Sequence changes in a minibinder against a Panacea domain protein

The target is the Antitoxin SocA-like Panacea domain-containing protein.

Target sequence: MTTVSSQTVANAFISLAKQRNKMLTPMQVLKLVYLAHGWTLGYTGKPLIHDKIEAWKYGPVVPALYETIRAYRSAPIPYPVPAPPDEQLSDEQSDMIRRVYNTYENMDGIQLSNLTHQQNTPWDKIYNQGTGDWAGIPDTLIKEFYQKKVAANGEEA

Starting minibinder sequence: MSEAELEDLPPEMYDLVMAFLAKLKGKSREEKQEAFEKLYEQYKNDNSRFIKDFLSALREILR

Predicted structure:
């Protein structure tokens, strides 16, 4: 199983939403991709995306994905975003993305941003009250957090 | 005041504020204040800087 771009995962979420006659905002997409990466690390020990994840003032951000989708500002994203052309999700990766979508589908960008901005999250440990602004959040820290959530029946989180 | 002042917000905050405001397009002043109050009640016990800053920005814009 190989990692993929954050844009490929974003397009999977956009497609799932479209199948249910919904559209996602840029912030929903950003947070869902982060959550999918985290749960993939938690359940499989392997990363989902290869793009860097940074601690910004208000939560974890994948800057490469943010730059791709910021042109939409707050508007729902109606079409797939530009992504590397030859990436394919494995069945395991697609199943994880679907499970993440189902878990979080009723949360808006505010709720998802708040969830990932809480104390003792990987973001919080790196952001460190501002001294870690823009710093990379390492996969090892994200994995540790989500492995604990899996062990504690994390689907309730 | 202006779109320039809104663009001074950190990018992730700007996008969230604008998404909330889009839901209120066309509503009366009273309806907008009621929506803000419901949001405030939902999050009043949350101590995160994100929530405090988000609510503060919305209060200023809807004033």
């Amino acid at each position: 199983m190989t990692t993929v771009s954050s844009q490929t995962v974003a397009n999977a979420f956009i497609s799932l939403a479209k199948q249910r006659n919904k559209m996602l905002t840029p912030m929903q997409v950003l947070k869902l991709v982060y959550l999918a990466h985290g749960w993939t690390l938690g359940y499989t020990g392997k990363p989902l995306i290869h793009d860097k994840i940074e601690a910004w003032k208000y939560g974890p951000v994948v800057p490469a994905l943010y730059e791709t989708i910021r042109a939409y500002r707050s508007a729902p994203i109606p079409y797939p975003v530009p992504a590397p052309p030859d990436e394919q999700l494995s069945d395991e990766q697609s199943d994880m993305i679907r499970r993440v979508y189902n878990t979080y589908e009723n949360m808006d960008g505010i709720q998802l941003s708040n969830l990932t901005h809480q104390q003792n999250t990987p973001w919080d440990k790196i952001y460190n009250q501002g001294t870690g602004d823009w710093a990379g959040i390492p996969d090892t820290l994200i994995k540790e957090f989500y492995q604990k959530k899996v062990a504690a029946n994390g689907e309730e989180a | 005041m202006s779109e320039a002042e809104l663009e001074d917000l950190p990018p992730e905050m700007y996008d969230l504020v604008m998404a909330f405001l889009a839901k209120l397009k066309g509503k009366s002043r009273e309806e907008k204040q009621e929506a803000f109050e419901k949001l405030y009640e939902q999050y009043k016990n949350d101590n995160s800087r994100f929530i405090k800053d988000f609510l503060s920005a919305l209060r200023e814009i809807l004033r």

Every structure and binding effect described here comes from prediction, not measurement.

Step 1 is F54L, which trades an aromatic ring in binder helix 4 for a smaller aliphatic side chain. The starting design has no reliable placement on the target, so F54 has no contacts to report. Binding-wise, the F54L variant is predicted to be improved. L54 rests against target I110, and leucine may fit beside that branched hydrophobic residue more easily than a ring does. This variant becomes the parent sequence, the best design so far and the base for further changes.

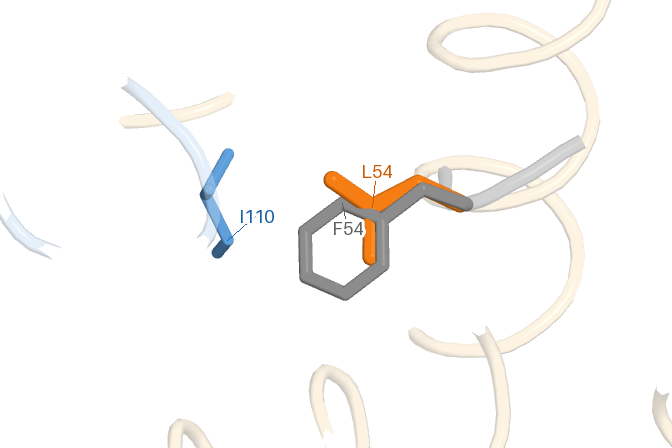
F54L beside target I110, with the old side chain in gray, the new one in orange and target residues in blue. Only one of the repeated predictions is pictured each time, with dashes for its possible hydrogen bonds; the text goes by what most predictions agree on, which may be fewer bonds.

Step 2 is R49Q in binder helix 4, where the arginine only grazes target Y58. When R49Q is applied, predicted binding stays about the same. Glutamine grazes Y58 too, so the charge here seems to matter little. Elsewhere, binder D53 gains a salt bridge to target K57, while binder Y14 and D15 stop packing against target R73. The change is not kept.

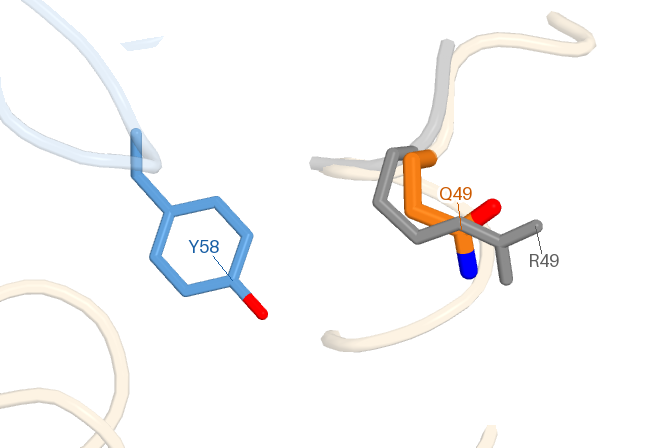
R49Q near target Y58.

Step 3 is L16N in binder helix 2. The leucine lies against target M27, G109 and I110. Benchmarked against the parent sequence, the L16N variant ranks far higher for predicted binding. Asparagine leaves M27, stays against G109 and I110, and hydrogen bonds to target S113 and the I110 backbone. A short amide probably satisfies polar groups that leucine can only cover.

The neighbours adjust as well. Binder P11 takes over from E12 against target W56, binder E12 gains a salt bridge to target K31 and moves its hydrogen bond from the backbone of target Y58 to that of G59, and binder D15 leaves target R73. L16N joins the parent sequence.

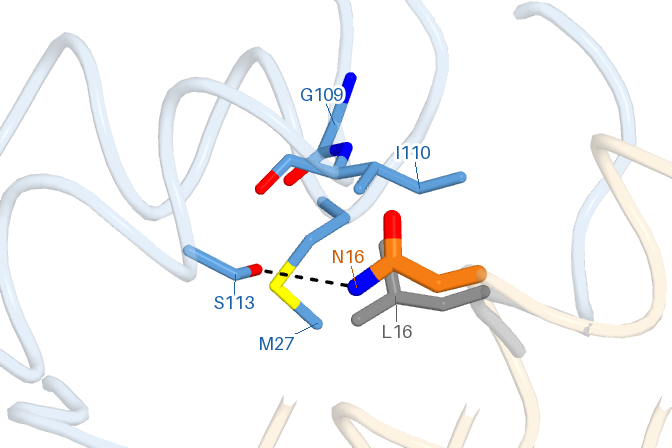
L16N among target M27, G109, I110 and S113.

Step 4 combines E12W in binder helix 2 with I51M in helix 4. E12 touches target M27 and Y58, pairs with K31 and hydrogen bonds to the G59 backbone, while I51 sits against target N114. What happens to predicted binding with this pair is that it drops sharply. The binder no longer has a dependable position on the target. Replacing a paired charge with a bulky ring is a plausible cause, but the two changes are not separated. Neither is kept.

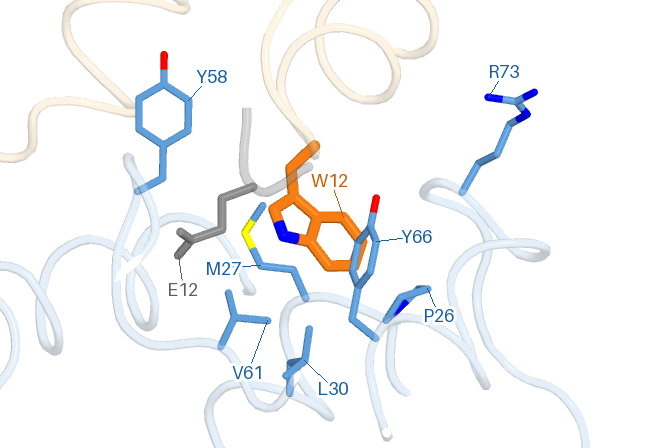
E12W with nearby target residues, including M27, Y58 and Y66.

Step 5 is D53E in binder helix 4, where aspartate both packs against and hydrogen bonds to target Y58. The predicted annotation for D53E is affinity-reducing. Glutamate keeps both interactions, and binder E12 adds contact with target V61, so the contacts do not explain the decline. D53 stays.

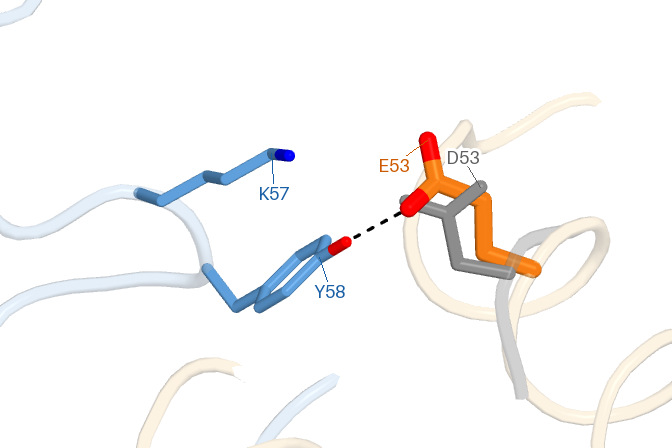
D53E beside target K57 and Y58.

Step 6 is Y43D in binder helix 3. The tyrosine leans on target I110. In terms of binding, the Y43D variant is predicted to be severely impaired. No trustworthy complex emerges, probably because a short, charged side chain is a poor substitute for a ring against isoleucine. The parent sequence keeps Y43.

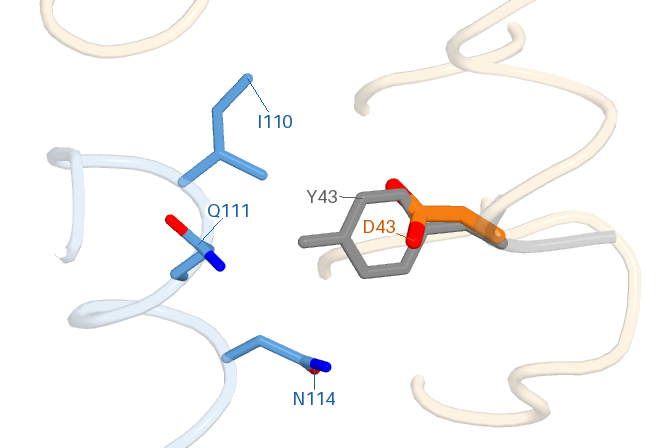
Y43D overlaid on the parent's pose, near target I110, Q111 and N114.

Step 7 pairs E12H with Y43N. Binder E12 holds the salt bridge to target K31 and contacts M27, Y58 and G59, while binder Y43 covers target I110. When both are applied, the modelled hold on the target weakens greatly, and the binder's placement becomes uncertain. Histidine lacks the negative charge and asparagine lacks the broad nonpolar face, so either could be responsible. Both are dropped.

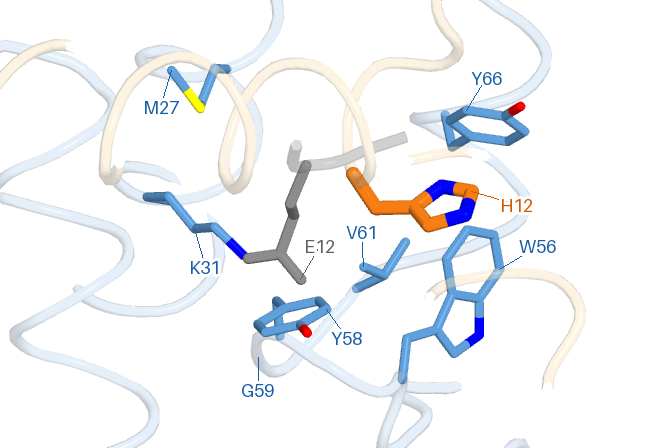
E12H among target residues including M27, K31, Y58 and G59.

Step 8 makes P10F and E12R. Binder P10, in the loop before helix 2, touches target Y58, and binder E12 is still paired with target K31. Compared with the parent sequence, this variant ranks far lower for computed binding and has no reliable bound arrangement. Arginine would put a positive charge near the target lysine, and losing proline may loosen the loop, though the step cannot divide the blame. Neither change carries forward.

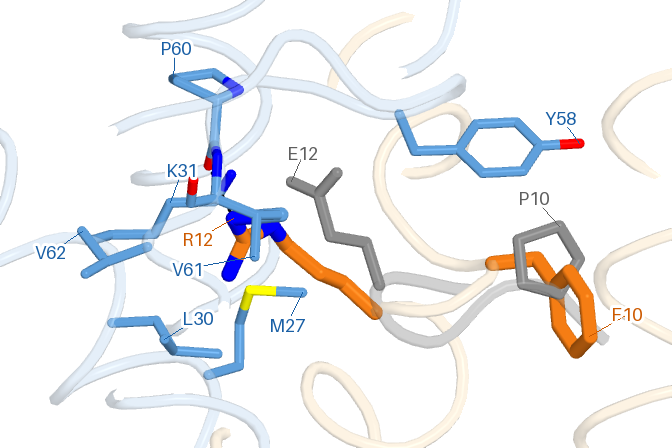
E12R and P10F with target residues including M27, K31 and Y58.

Step 9 is P11G, at the start of binder helix 2, where proline nestles against target W56 and Y66. With P11G, predicted binding falls steeply, and the model cannot place the binder with confidence. Glycine offers no side chain to those aromatic rings and frees a backbone that proline restrains, and both effects may contribute. P11 stays.

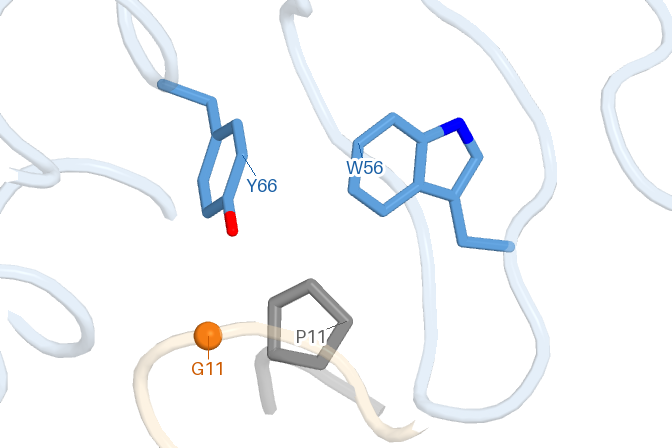
P11G beside target W56 and Y66.

Step 10 makes D15W and M18E, both in binder helix 2. D15 touches target M27, and M18 just brushes target S74. The predicted annotation for the pair is strongly affinity-enhancing. W15 spreads across target P26, M27, L30, Y66, I69, R70 and R73. E18 forms a salt bridge with target R73 and a hydrogen bond with S74. Binder N16 also gains a hydrogen bond to the backbone of target G109, while binder E12 loses its bond to target G59.

The indole probably fills a largely hydrophobic patch that aspartate leaves open, with glutamate complementing the polar rim. Since the changes arrive together, this step credits neither alone. Both enter the parent sequence.

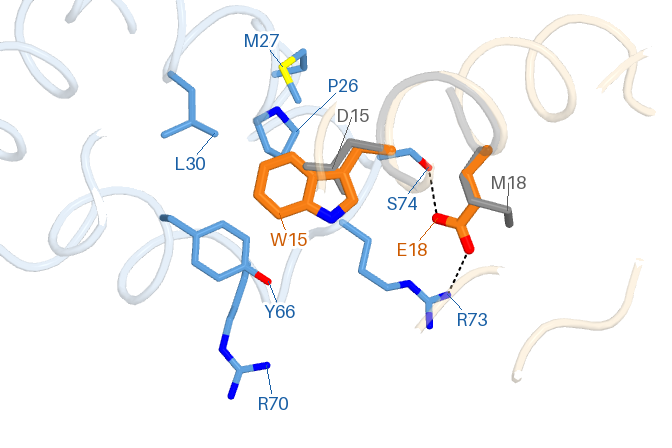
D15W and M18E with target P26, M27, L30, Y66, R70, R73 and S74.

Step 11 is P10V. In the updated parent sequence, this loop proline lies against target K57 and Y58. Binding-wise, the P10V variant is predicted to be badly impaired, with no dependable placement. Valine is nonpolar and similar in size, which suggests that proline's ring shape or backbone restraint is what matters. The change is discarded.

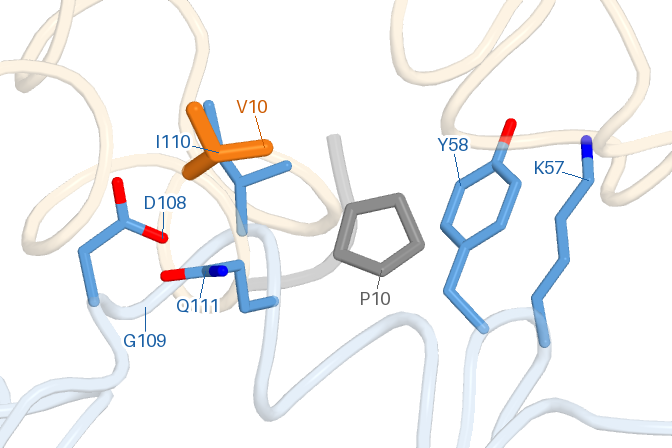
P10V overlaid on the parent's pose, with target residues including K57, Y58 and I110.

Step 12 is P10E, putting an acid in place of the same proline against target K57 and Y58. When P10E is applied, binding is expected to weaken greatly. Glutamate still touches both residues but forms no salt bridge with K57. Packing of binder E12 against target K31 is lost, as are the hydrogen bonds from binder N16 to target G109 and from binder E18 to target S74. New bonds link binder E12 to target S113 and binder W15 to the backbone of target R73. Proline may therefore help set how helix 2 is seated, and it stays.

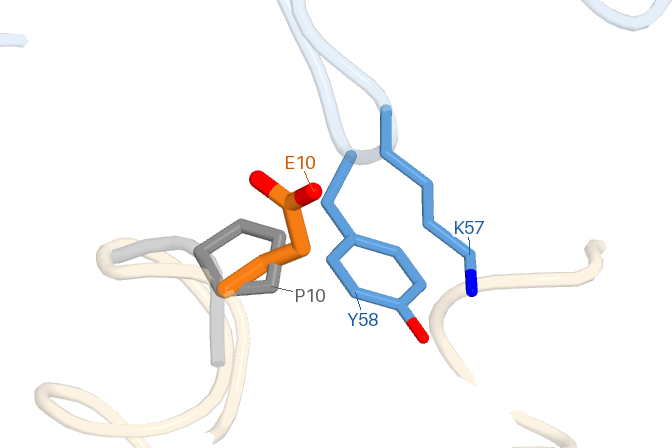
P10E beside target K57 and Y58.

Step 13 combines E12L and E18D. Binder E12 now lies against target M27, K31, Y58 and S113, with its salt bridge to K31, and binder E18 engages target R73 and S74. Set against the parent sequence, the variant ranks far lower for predicted binding, and its position on the target is unresolved. Leucine cannot pair with lysine, and aspartate may be too short to reach its partners, but their separate costs are unknown. Neither is kept.

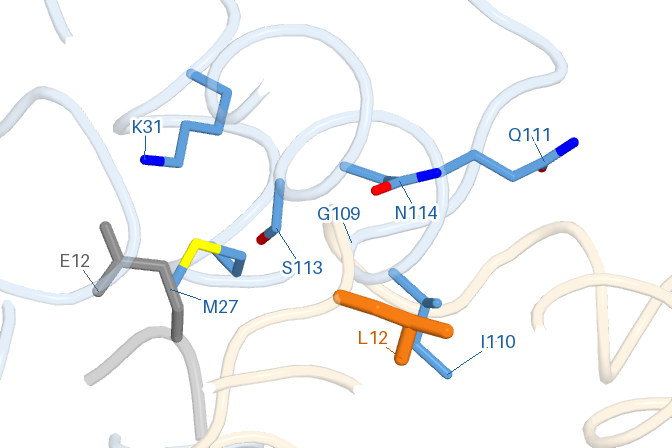
E12L overlaid on the parent's pose, with target residues including M27, K31 and S113.

Step 14 is Y43F, removing the hydroxyl from the binder ring that rests on target I110. What happens to predicted binding with Y43F is that it roughly stays put. Phenylalanine keeps the I110 contact. Taken with the aspartate and asparagine variants, this suggests that the ring does the work and the hydroxyl is dispensable. The parent sequence retains tyrosine.

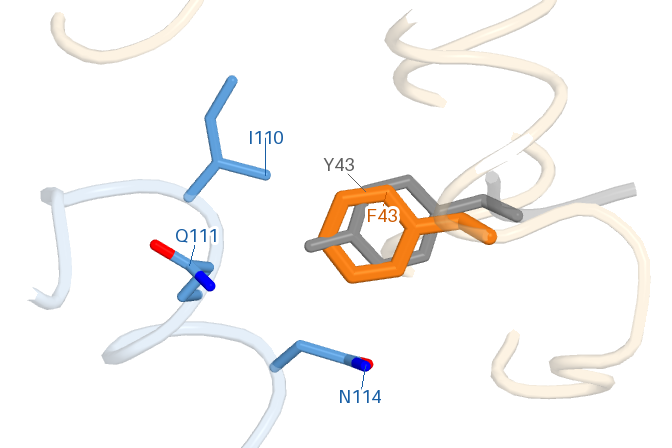
Y43F near target I110, Q111 and N114.

Step 15 is E12F alone, replacing the binder glutamate that pairs with target K31 and touches M27, Y58 and S113. The computed annotation for E12F is strongly affinity-reducing. The ring contacts target M27, L30, K31, Y58, V61 and Y66, but the salt bridge is gone. Binder W15 also loses target I69, and binder N16 loses both its packing and its hydrogen bond with target G109. Broader hydrophobic contact apparently cannot replace the charge pair, a reading consistent with every variant tried here. E12 stays.

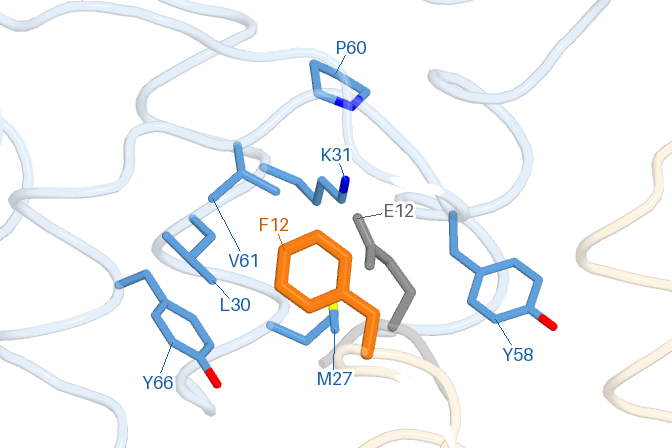
E12F among target M27, L30, K31, Y58, P60, V61 and Y66.

Step 16 is W15Q. The binder tryptophan covers the target patch formed by P26, M27, L30, Y66, I69, R70 and R73. As for binding, the W15Q variant is predicted to be heavily impaired, and no convincing complex forms. This supports a preference for a large nonpolar surface here, although earlier designs dock with D15, so lost packing may not be the whole explanation. W15 is retained.

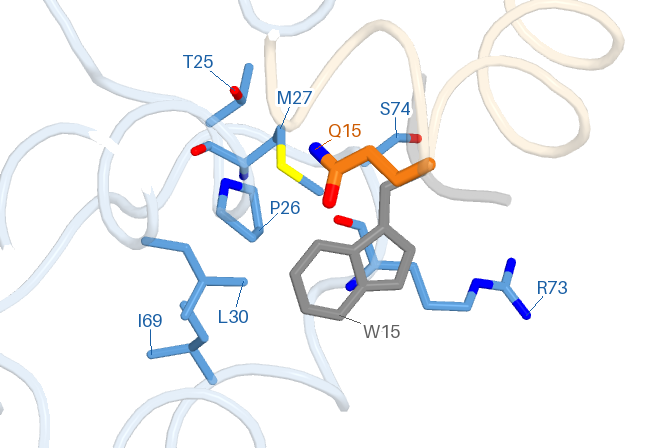
W15Q overlaid on the parent's pose, with target residues including P26, M27, L30, I69 and R73.

Step 17 is E7Q in binder helix 1, where glutamate makes only glancing contact with target R73. With E7Q applied, binding is expected to persist about unchanged. Glutamine has no consistent contact with the target, suggesting that the position is peripheral. The change is not adopted.

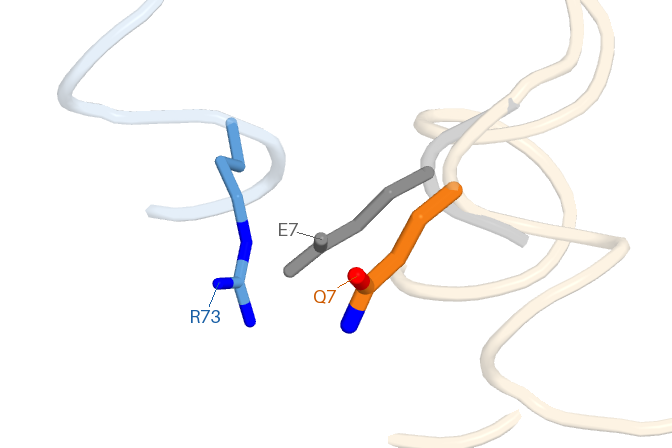
E7Q near target R73.

Step 18 is Y14D in binder helix 2. The tyrosine lies along target R73 and hydrogen bonds to it. Benchmarked against the parent sequence, the Y14D variant ranks far lower for predicted binding and cannot be placed reliably. An acid might seem a natural partner for arginine, but aspartate probably lacks the reach and flat surface that tyrosine provides. Y14 stays.

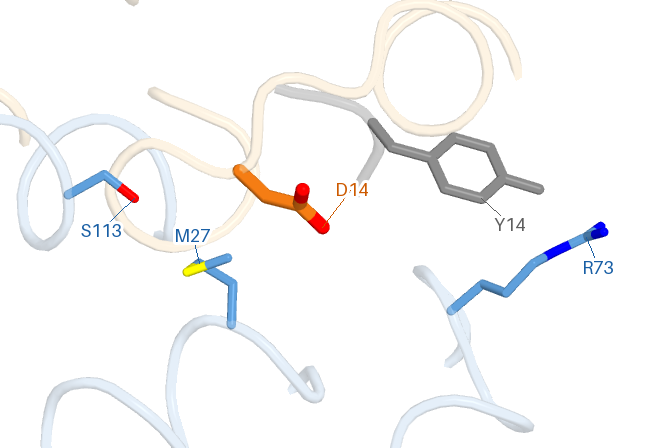
Y14D overlaid on the parent's pose, with target M27, R73 and S113.

The best design overall carries F54L, L16N, D15W and M18E. Its predicted binding is far better than that of the start, and its interface is modelled with confidence.

Final sequence: MSEAELEDLPPEMYWNVEAFLAKLKGKSREEKQEAFEKLYEQYKNDNSRFIKDLLSALREILR

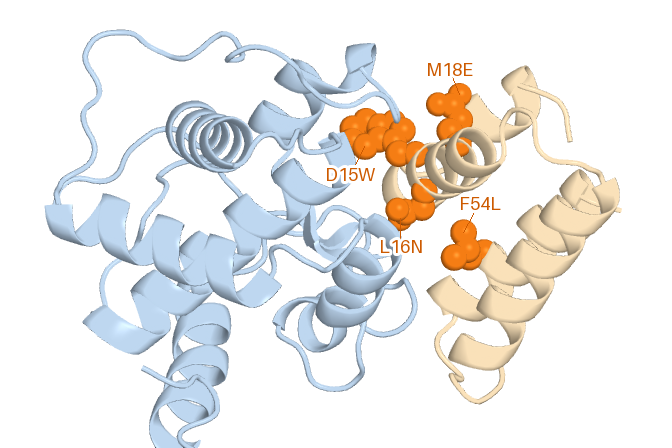
The whole final complex, with the target in pale blue, the binder in pale orange and side chains that differ from the start as orange spheres.

The predictions favor a binder whose helix 2 matches both the hydrophobic and the polar parts of this target. That means a large aromatic at binder position 15 for the patch around target M27, L30 and Y66, glutamate at 12 for target K31, and a small amide at 16 for target S113 and the G109 and I110 backbone. Tyrosine at 14 and glutamate at 18 engage target R73, although position 18 is never changed alone. Prolines at binder 10 and 11 meet target W56, K57, Y58 and Y66 and probably steady the start of the helix.

Around target I110, the predictions favor an aromatic ring at binder 43, with or without a hydroxyl, and leucine over phenylalanine at 54. Aspartate is preferred to glutamate at binder 53, beside target Y58. Binder F50 spans target Y58, I110, S113, N114 and H117 but is untested, while glutamine at binder 7 or 49 makes little difference. The predictions disfavor replacing either proline, giving up the acid at 12 even for more packing, and exchanging the rings at 14, 15 or 43 for smaller polar side chains.